# Reading a minibinder interface one mutation at a time

The target is a DUF4189 domain-containing protein from the Rhizobium/Agrobacterium group.

Target sequence: MSNWKRTATAVISALAFLGLGAATAHADSFGAISLSPKTGATGWSYDYSSRSEADEVAQSHCDRNAGDCRVAIWFKNGCGAVARGADGGWGSNWAPGSRRAQRAALAACSNHSDSCRVIRWQCSGAN

Starting minibinder: DNNDEEADRLDALMVRLMRQLRQQYEAAGGMSPEEFQQMAQQQLAELGIEVRVRREGDLLFIELTKGDQNAVYGIRLKA

Co-folded model of the target and the binder:
Amino acid sequence: MSNWKRTATAVISALAFLGLGAATAHADSFGAISLSPKTGATGWSYDYSSRSEADEVAQSHCDRNAGDCRVAIWFKNGCGAVARGADGGWGSNWAPGSRRAQRAALAACSNHSDSCRVIRWQCSGAN
Amino acid sequence: DNNDEEADRLDALMVRLMRQLRQQYEAAGGMSPEEFQQMAQQQLAELGIEVRVRREGDLLFIELTKGDQNAVYGIRLKA
């Protein structure tokens, strides 16, 4: 039926290997960018092991400069960019590279806001 | 190389989907973010795209996620 039963006695070893292998081969690297829609102030983070840590750091950095900060994008093993328009709307995108993230963020922002420009980009674990 | 082409198509698709979702939300005239999220999720589930919608005051947040790729739009709801 399955190699499960032989691998079940080795399941503890296989789980340890899977856990160790996954952790050592490709540890996820999280980053985030927070934004104040009112002012355009930003905060950012990278190289965190969890999304919640990355979000908190980016938020804390943004909070130093504005009172209405919120996470505008998170990214894992890649890059994120935020573009902001005149009315405070924004577009944010993940991409494997910073240039593509910036173009996508501009396109997204321009769908619903005028005078969009990229105000922050950041990479985390990107190759 | 198919992965690169798929990523490029997905970027363009997410921009188009976001425009359509914004238009649907505005046309719905008061649908709750939760109801809108459920409706949008039903439309996009076959594409493997997860949708999260949240409202904070006059800002609408729409997040689309597929694999490691995501896009977030913060949209001012006033004209």
């Amino acid at each position: 039926m399955s190699n499960w039963k032989r691998t079940a006695t080795a399941v503890i070893s296989a789980l340890a290997f899977l856990g160790l292998g996954a952790a050592t081969a490709h540890a996820d690297s999280f980053g985030a960018i927070s934004l104040s829609p009112k002012t355009g102030a930003t905060g950012w983070s990278y190289d965190y092991s969890s999304r919640s840590e990355a979000d908190e750091v980016a938020q804390s950095h943004c909070d130093r400069n504005a009172g209405d900060c919120r996470v505008a994008i998170w990214f894992k093993n890649g890059c994120g960019a935020v573009a902001r328009g005149a009315d405070g709307g924004w577009g944010s995108n993940w991409a494997p590279g910073s240039r593509r993230a910036q173009r996508a963020a501009l396109a997204a922002c321009s769908n619903h806001s005028d005078s969009c420009r990229v105000i922050r980009w950041q990479c985390s674990g990107a190759n | 190389d198919n992965n690169d082409e798929e990523a490029d198509r997905l970027d363009a698709l997410m921009v188009r989907l976001m425009r359509q979702l914004r238009q649907q939300y505005e046309a719905a005239g008061g649908m709750s973010p939760e109801e809108f999220q459920q409706m949008a999720q039903q439309q996009l589930a076959e594409l493997g795209i997860e949708v999260r919608v949240r409202r904070e005051g006059d800002l609408l947040f729409i997040e689309l996620t597929k694999g490691d790729q995501n896009a977030v739009y913060g949209i001012r709801l006033k004209a």

All structures and changes in binding described here are computational predictions, and none has been checked by measurement.

## The binder's three strands

What happens when p.Ile75Thr replaces an isoleucine in the binder's third strand that rests against target His112?

Result: The predicted effect is negative, so the starting design remains the reference, meaning the best design so far. Thr75 yields no reliable bound structure. Threonine keeps the branched shape but is smaller and more polar, and probably covers the histidine ring less well.

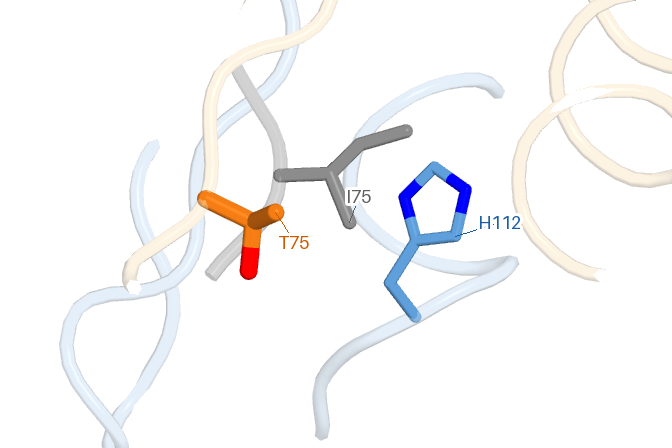
Mutation p.Ile75Thr beside target His112, with the old side chain in gray, the new one in orange and the target in blue. In every panel, a dashed line is a polar contact in that particular model; a bond that most other predictions lack is treated as absent in the text.

Binder Phe61, in the second strand, lies against target Arg70 and Trp90. How does p.Phe61Val compare?

Result: This variant is far superior by the score and becomes the reference. Val61 only grazes Arg70, and binder Val72 loses its contact with target Ala72. These contacts do not explain the gain, although valine's preference for β-strands may contribute.

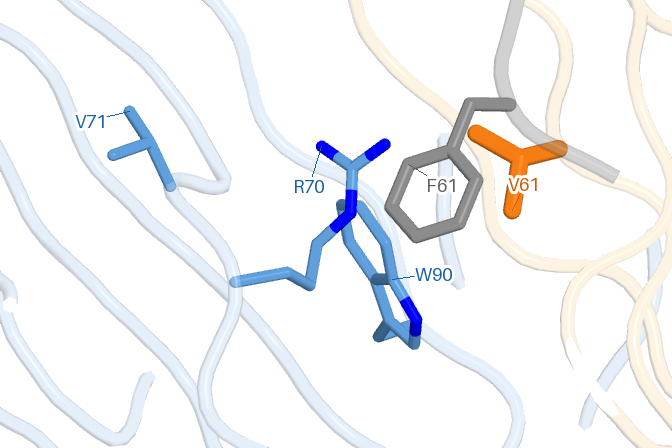
Mutation p.Phe61Val with target Arg70, Val71 and Trp90.

What does p.Gly74Tyr do in the binder's third strand, where the glycine backbone hydrogen-bonds to the backbone of target Trp90?

Result: The predicted effect is strongly negative, and Gly74 stays. The complex can no longer be modelled with confidence. The paired backbones probably leave too little room for an aromatic ring.

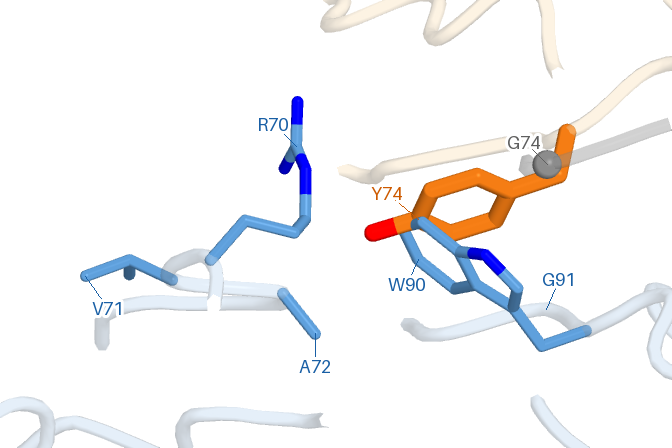
The p.Gly74Tyr variant laid onto the earlier design's pose, with target Arg70, Val71, Ala72, Trp90 and Gly91.

Binder Arg54, in the first strand, sits near another positive charge, target Arg70. What follows from p.Arg54Thr?

Result: The predicted effect is about neutral, and the reference is unchanged. Thr54 brushes Arg70, while binder Val61 gains contact with target Trp90. Repulsion between the two arginines apparently costs little, perhaps because both are flexible.

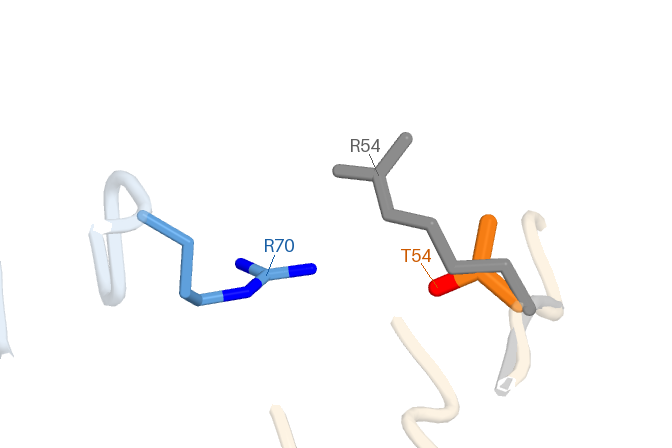
Mutation p.Arg54Thr near target Arg70, with the old binder laid onto the new pose.

How does p.Ile75His fare, replacing the binder's isoleucine against target His112 with another histidine?

Result: The variant is far inferior by the score and is set aside. It gives no dependable structure from which to read contacts. A flat, polar ring likely fits poorly where a branched hydrocarbon sits well.

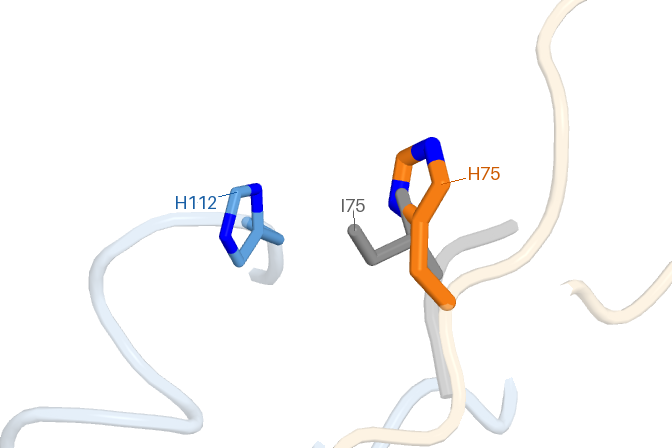
Mutation p.Ile75His next to target His112.

What about p.Gly74Ser, which adds a small side chain where the binder's backbone pairs with target Trp90?

Result: The predicted effect is strongly negative, so the reference keeps glycine. The binder's placement becomes uncertain. Since serine and tyrosine both do so badly, this position may have no space for any side chain.

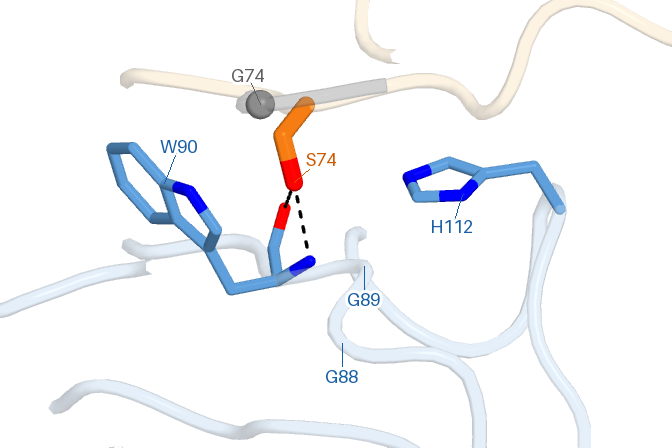
Mutation p.Gly74Ser among target Gly88, Gly89, Trp90 and His112.

Binder Glu56, in the first strand, forms a salt bridge with target Arg70. What is the effect of p.Glu56Gly?

Result: The variant is inferior by the score and is not kept. Gly56 makes no consistent target contact, though binder Val61 and Val72 now touch target Trp90 and Ala72, respectively. The missing charge pair is the likely cost, and glycine may also loosen the strand.

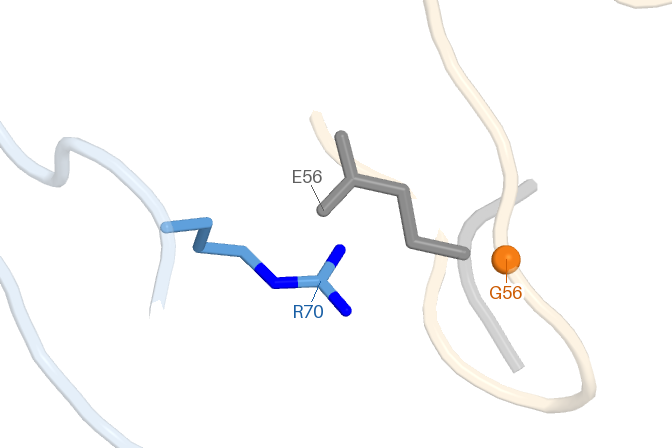
Mutation p.Glu56Gly opposite target Arg70.

What if p.Glu56Ile exchanges the same binder glutamate, the salt-bridge partner of target Arg70, for a hydrocarbon side chain?

Result: The predicted effect is negative, and Glu56 stays. Ile56 leans on Arg70, and the two binder valines gain the same contacts as with glycine. Isoleucine suits a strand, so the loss common to both variants, the negative charge, is the simplest explanation.

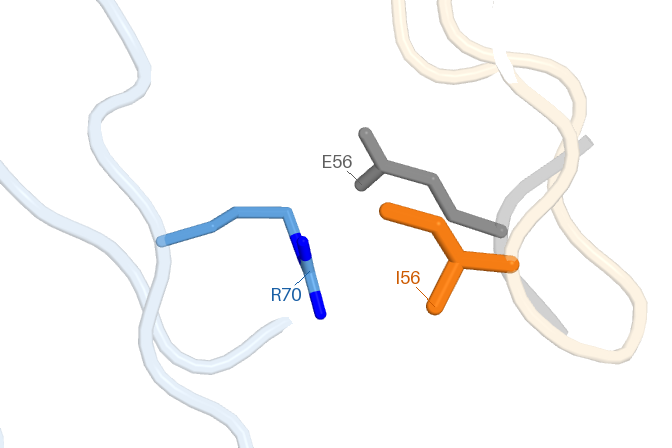
Mutation p.Glu56Ile opposite target Arg70.

Binder Leu59, in the second strand, touches target Pro37. How does p.Leu59Met compare?

Result: The variant is roughly level by the score, and the reference retains leucine. Met59 settles against target Gly88 instead. One modest packing contact seems to substitute for another.

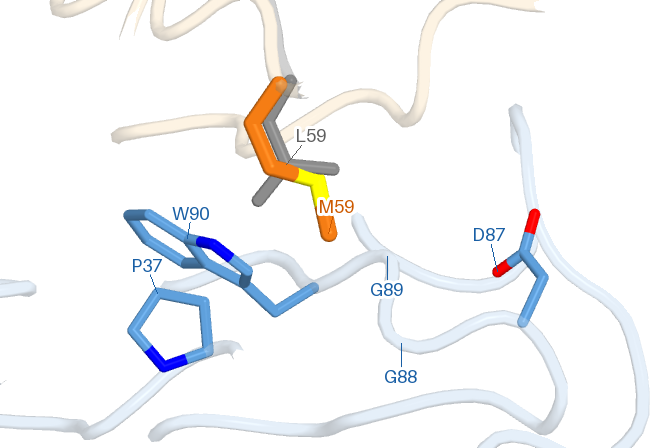
Mutation p.Leu59Met with target Pro37, Asp87, Gly88, Gly89 and Trp90.

## Around target Trp94

Binder Gln69, early in the third strand, lies against target Trp94. What does an aromatic ring do here in p.Gln69Phe?

Result: The predicted effect is strongly negative, and the mutation is dropped. No trustworthy bound arrangement emerges. Aromatic rings can stack, but a rigid phenylalanine may be unable to take up the position that a slender glutamine does.

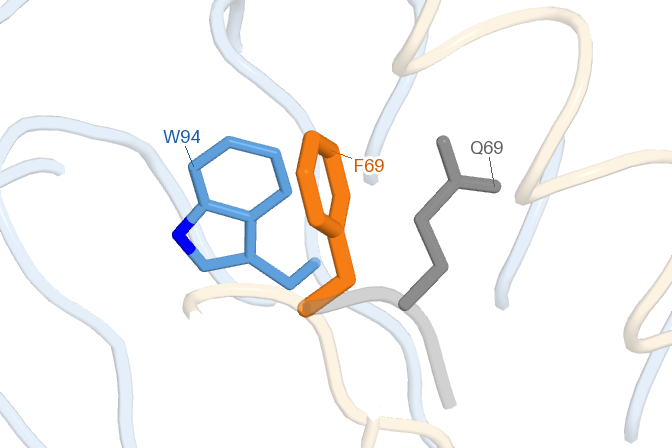
Mutation p.Gln69Phe beside target Trp94.

How does p.Gln69Asp fare, swapping the binder's glutamine on target Trp94 for a shorter, acidic residue?

Result: It is far inferior by the score, so Gln69 remains. Asp69 touches Trp94 and hydrogen-bonds to it, but the binder shifts. Binder Val61 and Val72 gain contacts with target Trp90 and Ala72, while binder Leu59 leaves target Pro37 and binder Asn70 loses its backbone pairing with Trp94. The disturbance plausibly outweighs the new hydrogen bond.

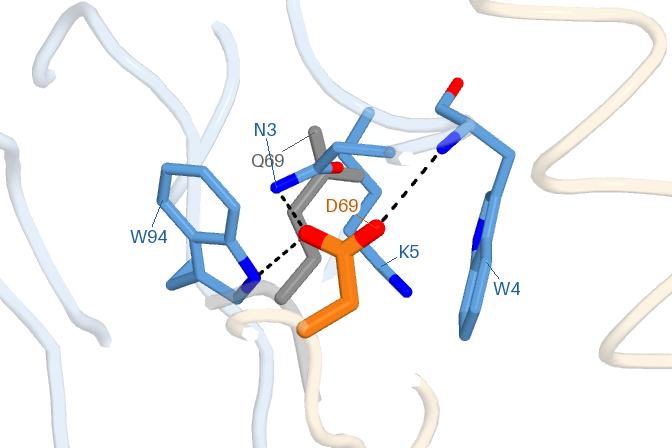
Mutation p.Gln69Asp with target Asn3, Trp4, Lys5 and Trp94.

## Around target Asp87 and His112

Binder Arg76, in the third strand, rests on target Asp87 and hydrogen-bonds to its backbone. What comes of p.Arg76Lys?

Result: The predicted effect is positive, and Lys76 joins Val61 in the reference. Lysine keeps both interactions with Asp87. Binder Val72 regains target Ala72 and binder Tyr73 picks up target Gly91, suggesting that the slimmer cation lets the strand settle more closely in this design.

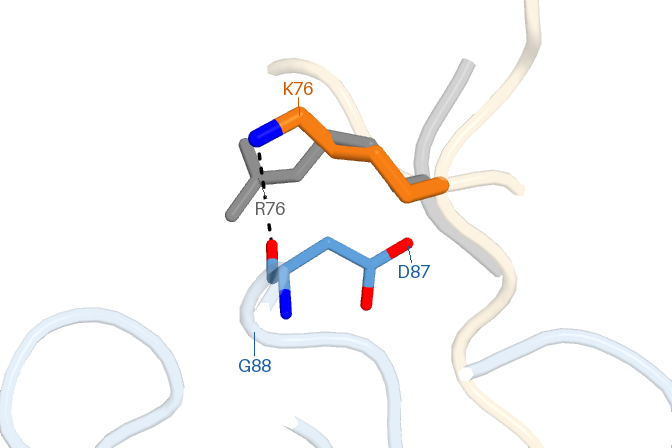
Mutation p.Arg76Lys beside target Asp87 and Gly88.

What happens when p.Ile75Ser puts a small polar residue in place of the binder's isoleucine against target His112?

Result: The variant is inferior by the score, and Ile75 stays. Ser75 still reaches His112 but offers much less nonpolar surface. Together with the threonine and histidine variants, this suggests that the contact needs to be hydrophobic.

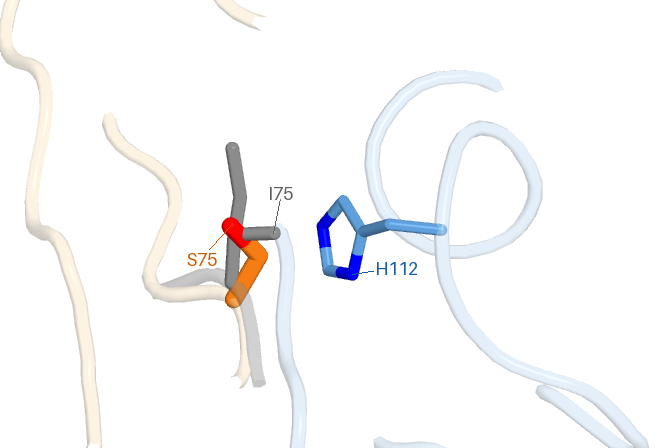
Mutation p.Ile75Ser next to target His112.

Binder Lys76 lies along target Asp87 and hydrogen-bonds to its backbone. How does p.Lys76Ala compare?

Result: The predicted effect is strongly negative, and the reference keeps lysine. Ala76 only skims target Asp87 and Gly89. Binder Asn70 loses its backbone bond with target Trp94, and binder Tyr73 leaves target Gly91. A long, positive side chain probably helps secure the strand beside the acidic Asp87.

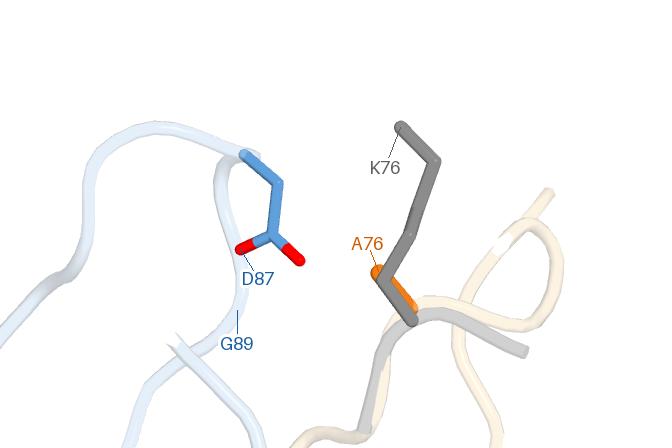
Mutation p.Lys76Ala with target Asp87 and Gly89.

## The binder's first helix and third strand

In the reference, Asp8 on the binder's first helix touches target Arg100. What does p.Asp8Gln change?

Result: The predicted effect is essentially neutral, so Asp8 is retained. Gln8 still touches Arg100 and adds a backbone hydrogen bond to it, while binder Arg54 is no longer close to target Arg70. A negative charge at position 8 seems dispensable in this reference.

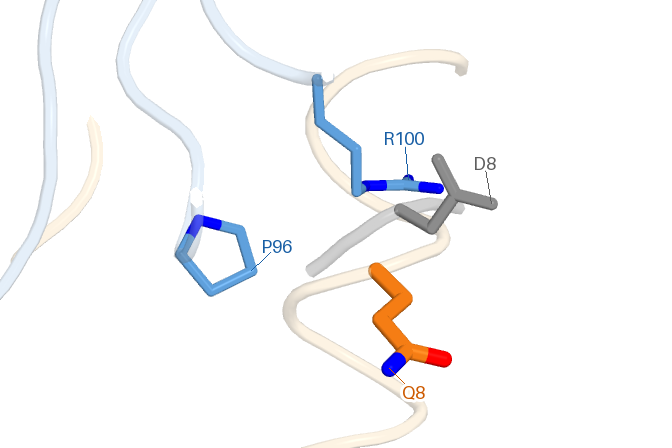
Mutation p.Asp8Gln near target Pro96 and Arg100.

Binder Tyr73, in the third strand, contacts target Gly91 and Ala108 and hydrogen-bonds to target Asn93. What is the effect of p.Tyr73Ile?

Result: The variant is superior by the score and becomes the reference. Ile73 gives up the hydrogen bond, keeps Gly91 and Ala108, and also reaches target His112. Binder Asp8 and Val72 lose their packing against target Arg100 and Ala72. A compact hydrophobic side chain may fit the space between the target's strand and helix better than tyrosine does.

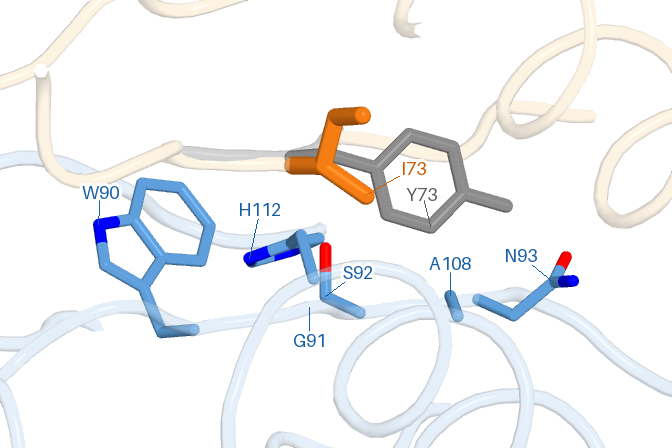
Mutation p.Tyr73Ile among target Trp90, Gly91, Ser92, Asn93, Ala108 and His112.

Binder Asp11, on the first helix, makes a salt bridge with target Arg100 and a backbone hydrogen bond to target Asn93. How does p.Asp11Ala fare?

Result: The predicted effect is positive, and Ala11 enters the reference. The salt bridge disappears, but the bond to Asn93 persists. Binder Asp4 now meets target Pro96, and binder Ala7 meets target Trp94 and Pro96. Meanwhile binder Val15 leaves target Ala104, and binder Asn70 loses its backbone bond with Trp94. Alanine is small and favors helices, so it may let this helix lie closer without burying a charge.

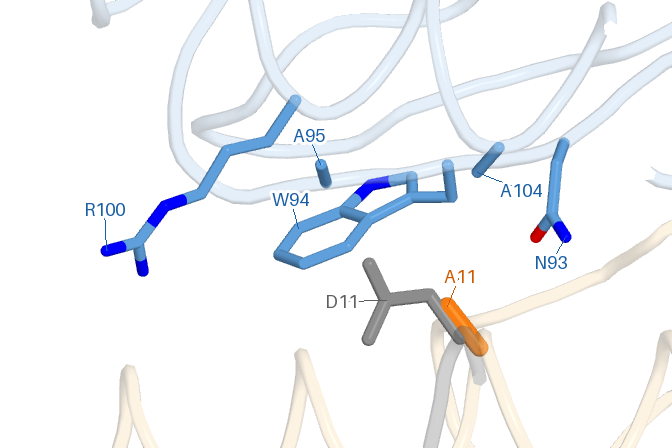
Mutation p.Asp11Ala with target Asn93, Trp94, Ala95, Arg100 and Ala104.

Binder Lys76 now simply rests against target Asp87. What happens when p.Lys76Arg restores the starting residue?

Result: The two designs are about equal by the score, and Lys76 stays. Arg76 keeps the contact and adds a hydrogen bond to the Asp87 backbone. Lysine's earlier advantage thus appears to depend on the rest of the binder, which now carries Ile73 and Ala11.

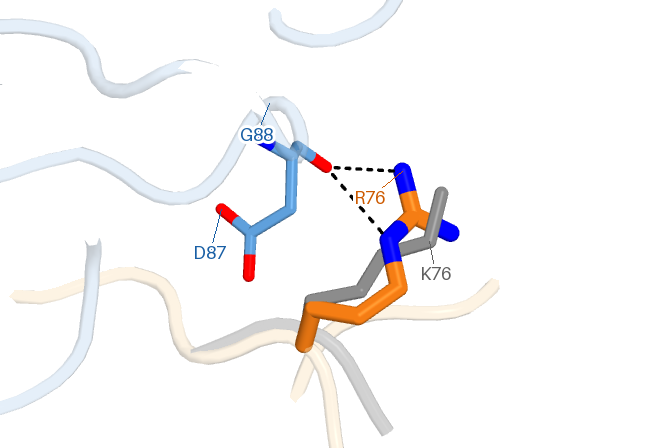
Mutation p.Lys76Arg beside target Asp87 and Gly88.

## The whole interface

The best design combines p.Asp11Ala, p.Phe61Val, p.Tyr73Ile and p.Arg76Lys. It is far superior to the start by the score, and its interface is predicted with confidence.

Final minibinder: DNNDEEADRLAALMVRLMRQLRQQYEAAGGMSPEEFQQMAQQQLAELGIEVRVRREGDLLVIELTKGDQNAVIGIKLKA

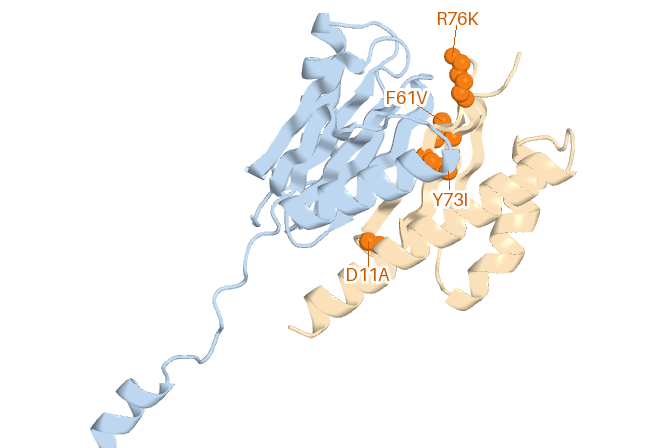
The whole final complex, with the target in pale blue, the binder in pale orange and the side chains that differ from the start as orange spheres.

What does this target want from a binder?

The predictions favor a third strand that pairs with the target's backbone, through binder Val72 and Gly74 opposite target Ser92 and Trp90. Along that strand they favor glutamine at 69 against target Trp94, glycine at 74, and isoleucines at 73 and 75 against target His112. Position 76 does best with a long, positive side chain, either lysine or arginine, beside target Asp87.

On the binder's other strands, they favor glutamate at 56 to pair with target Arg70, and valine over phenylalanine at 61. The first helix adds a second contact surface, running from target Pro96 to His112, where alanine is preferred to aspartate at binder position 11. Binder positions 8, 54 and 59 each tolerate the one substitution tried.

The mutations predicted to weaken binding, and so the ones to avoid, add a side chain at 74, make 75 polar, put phenylalanine or aspartate at 69, remove the acid at 56, or trim 76 to alanine.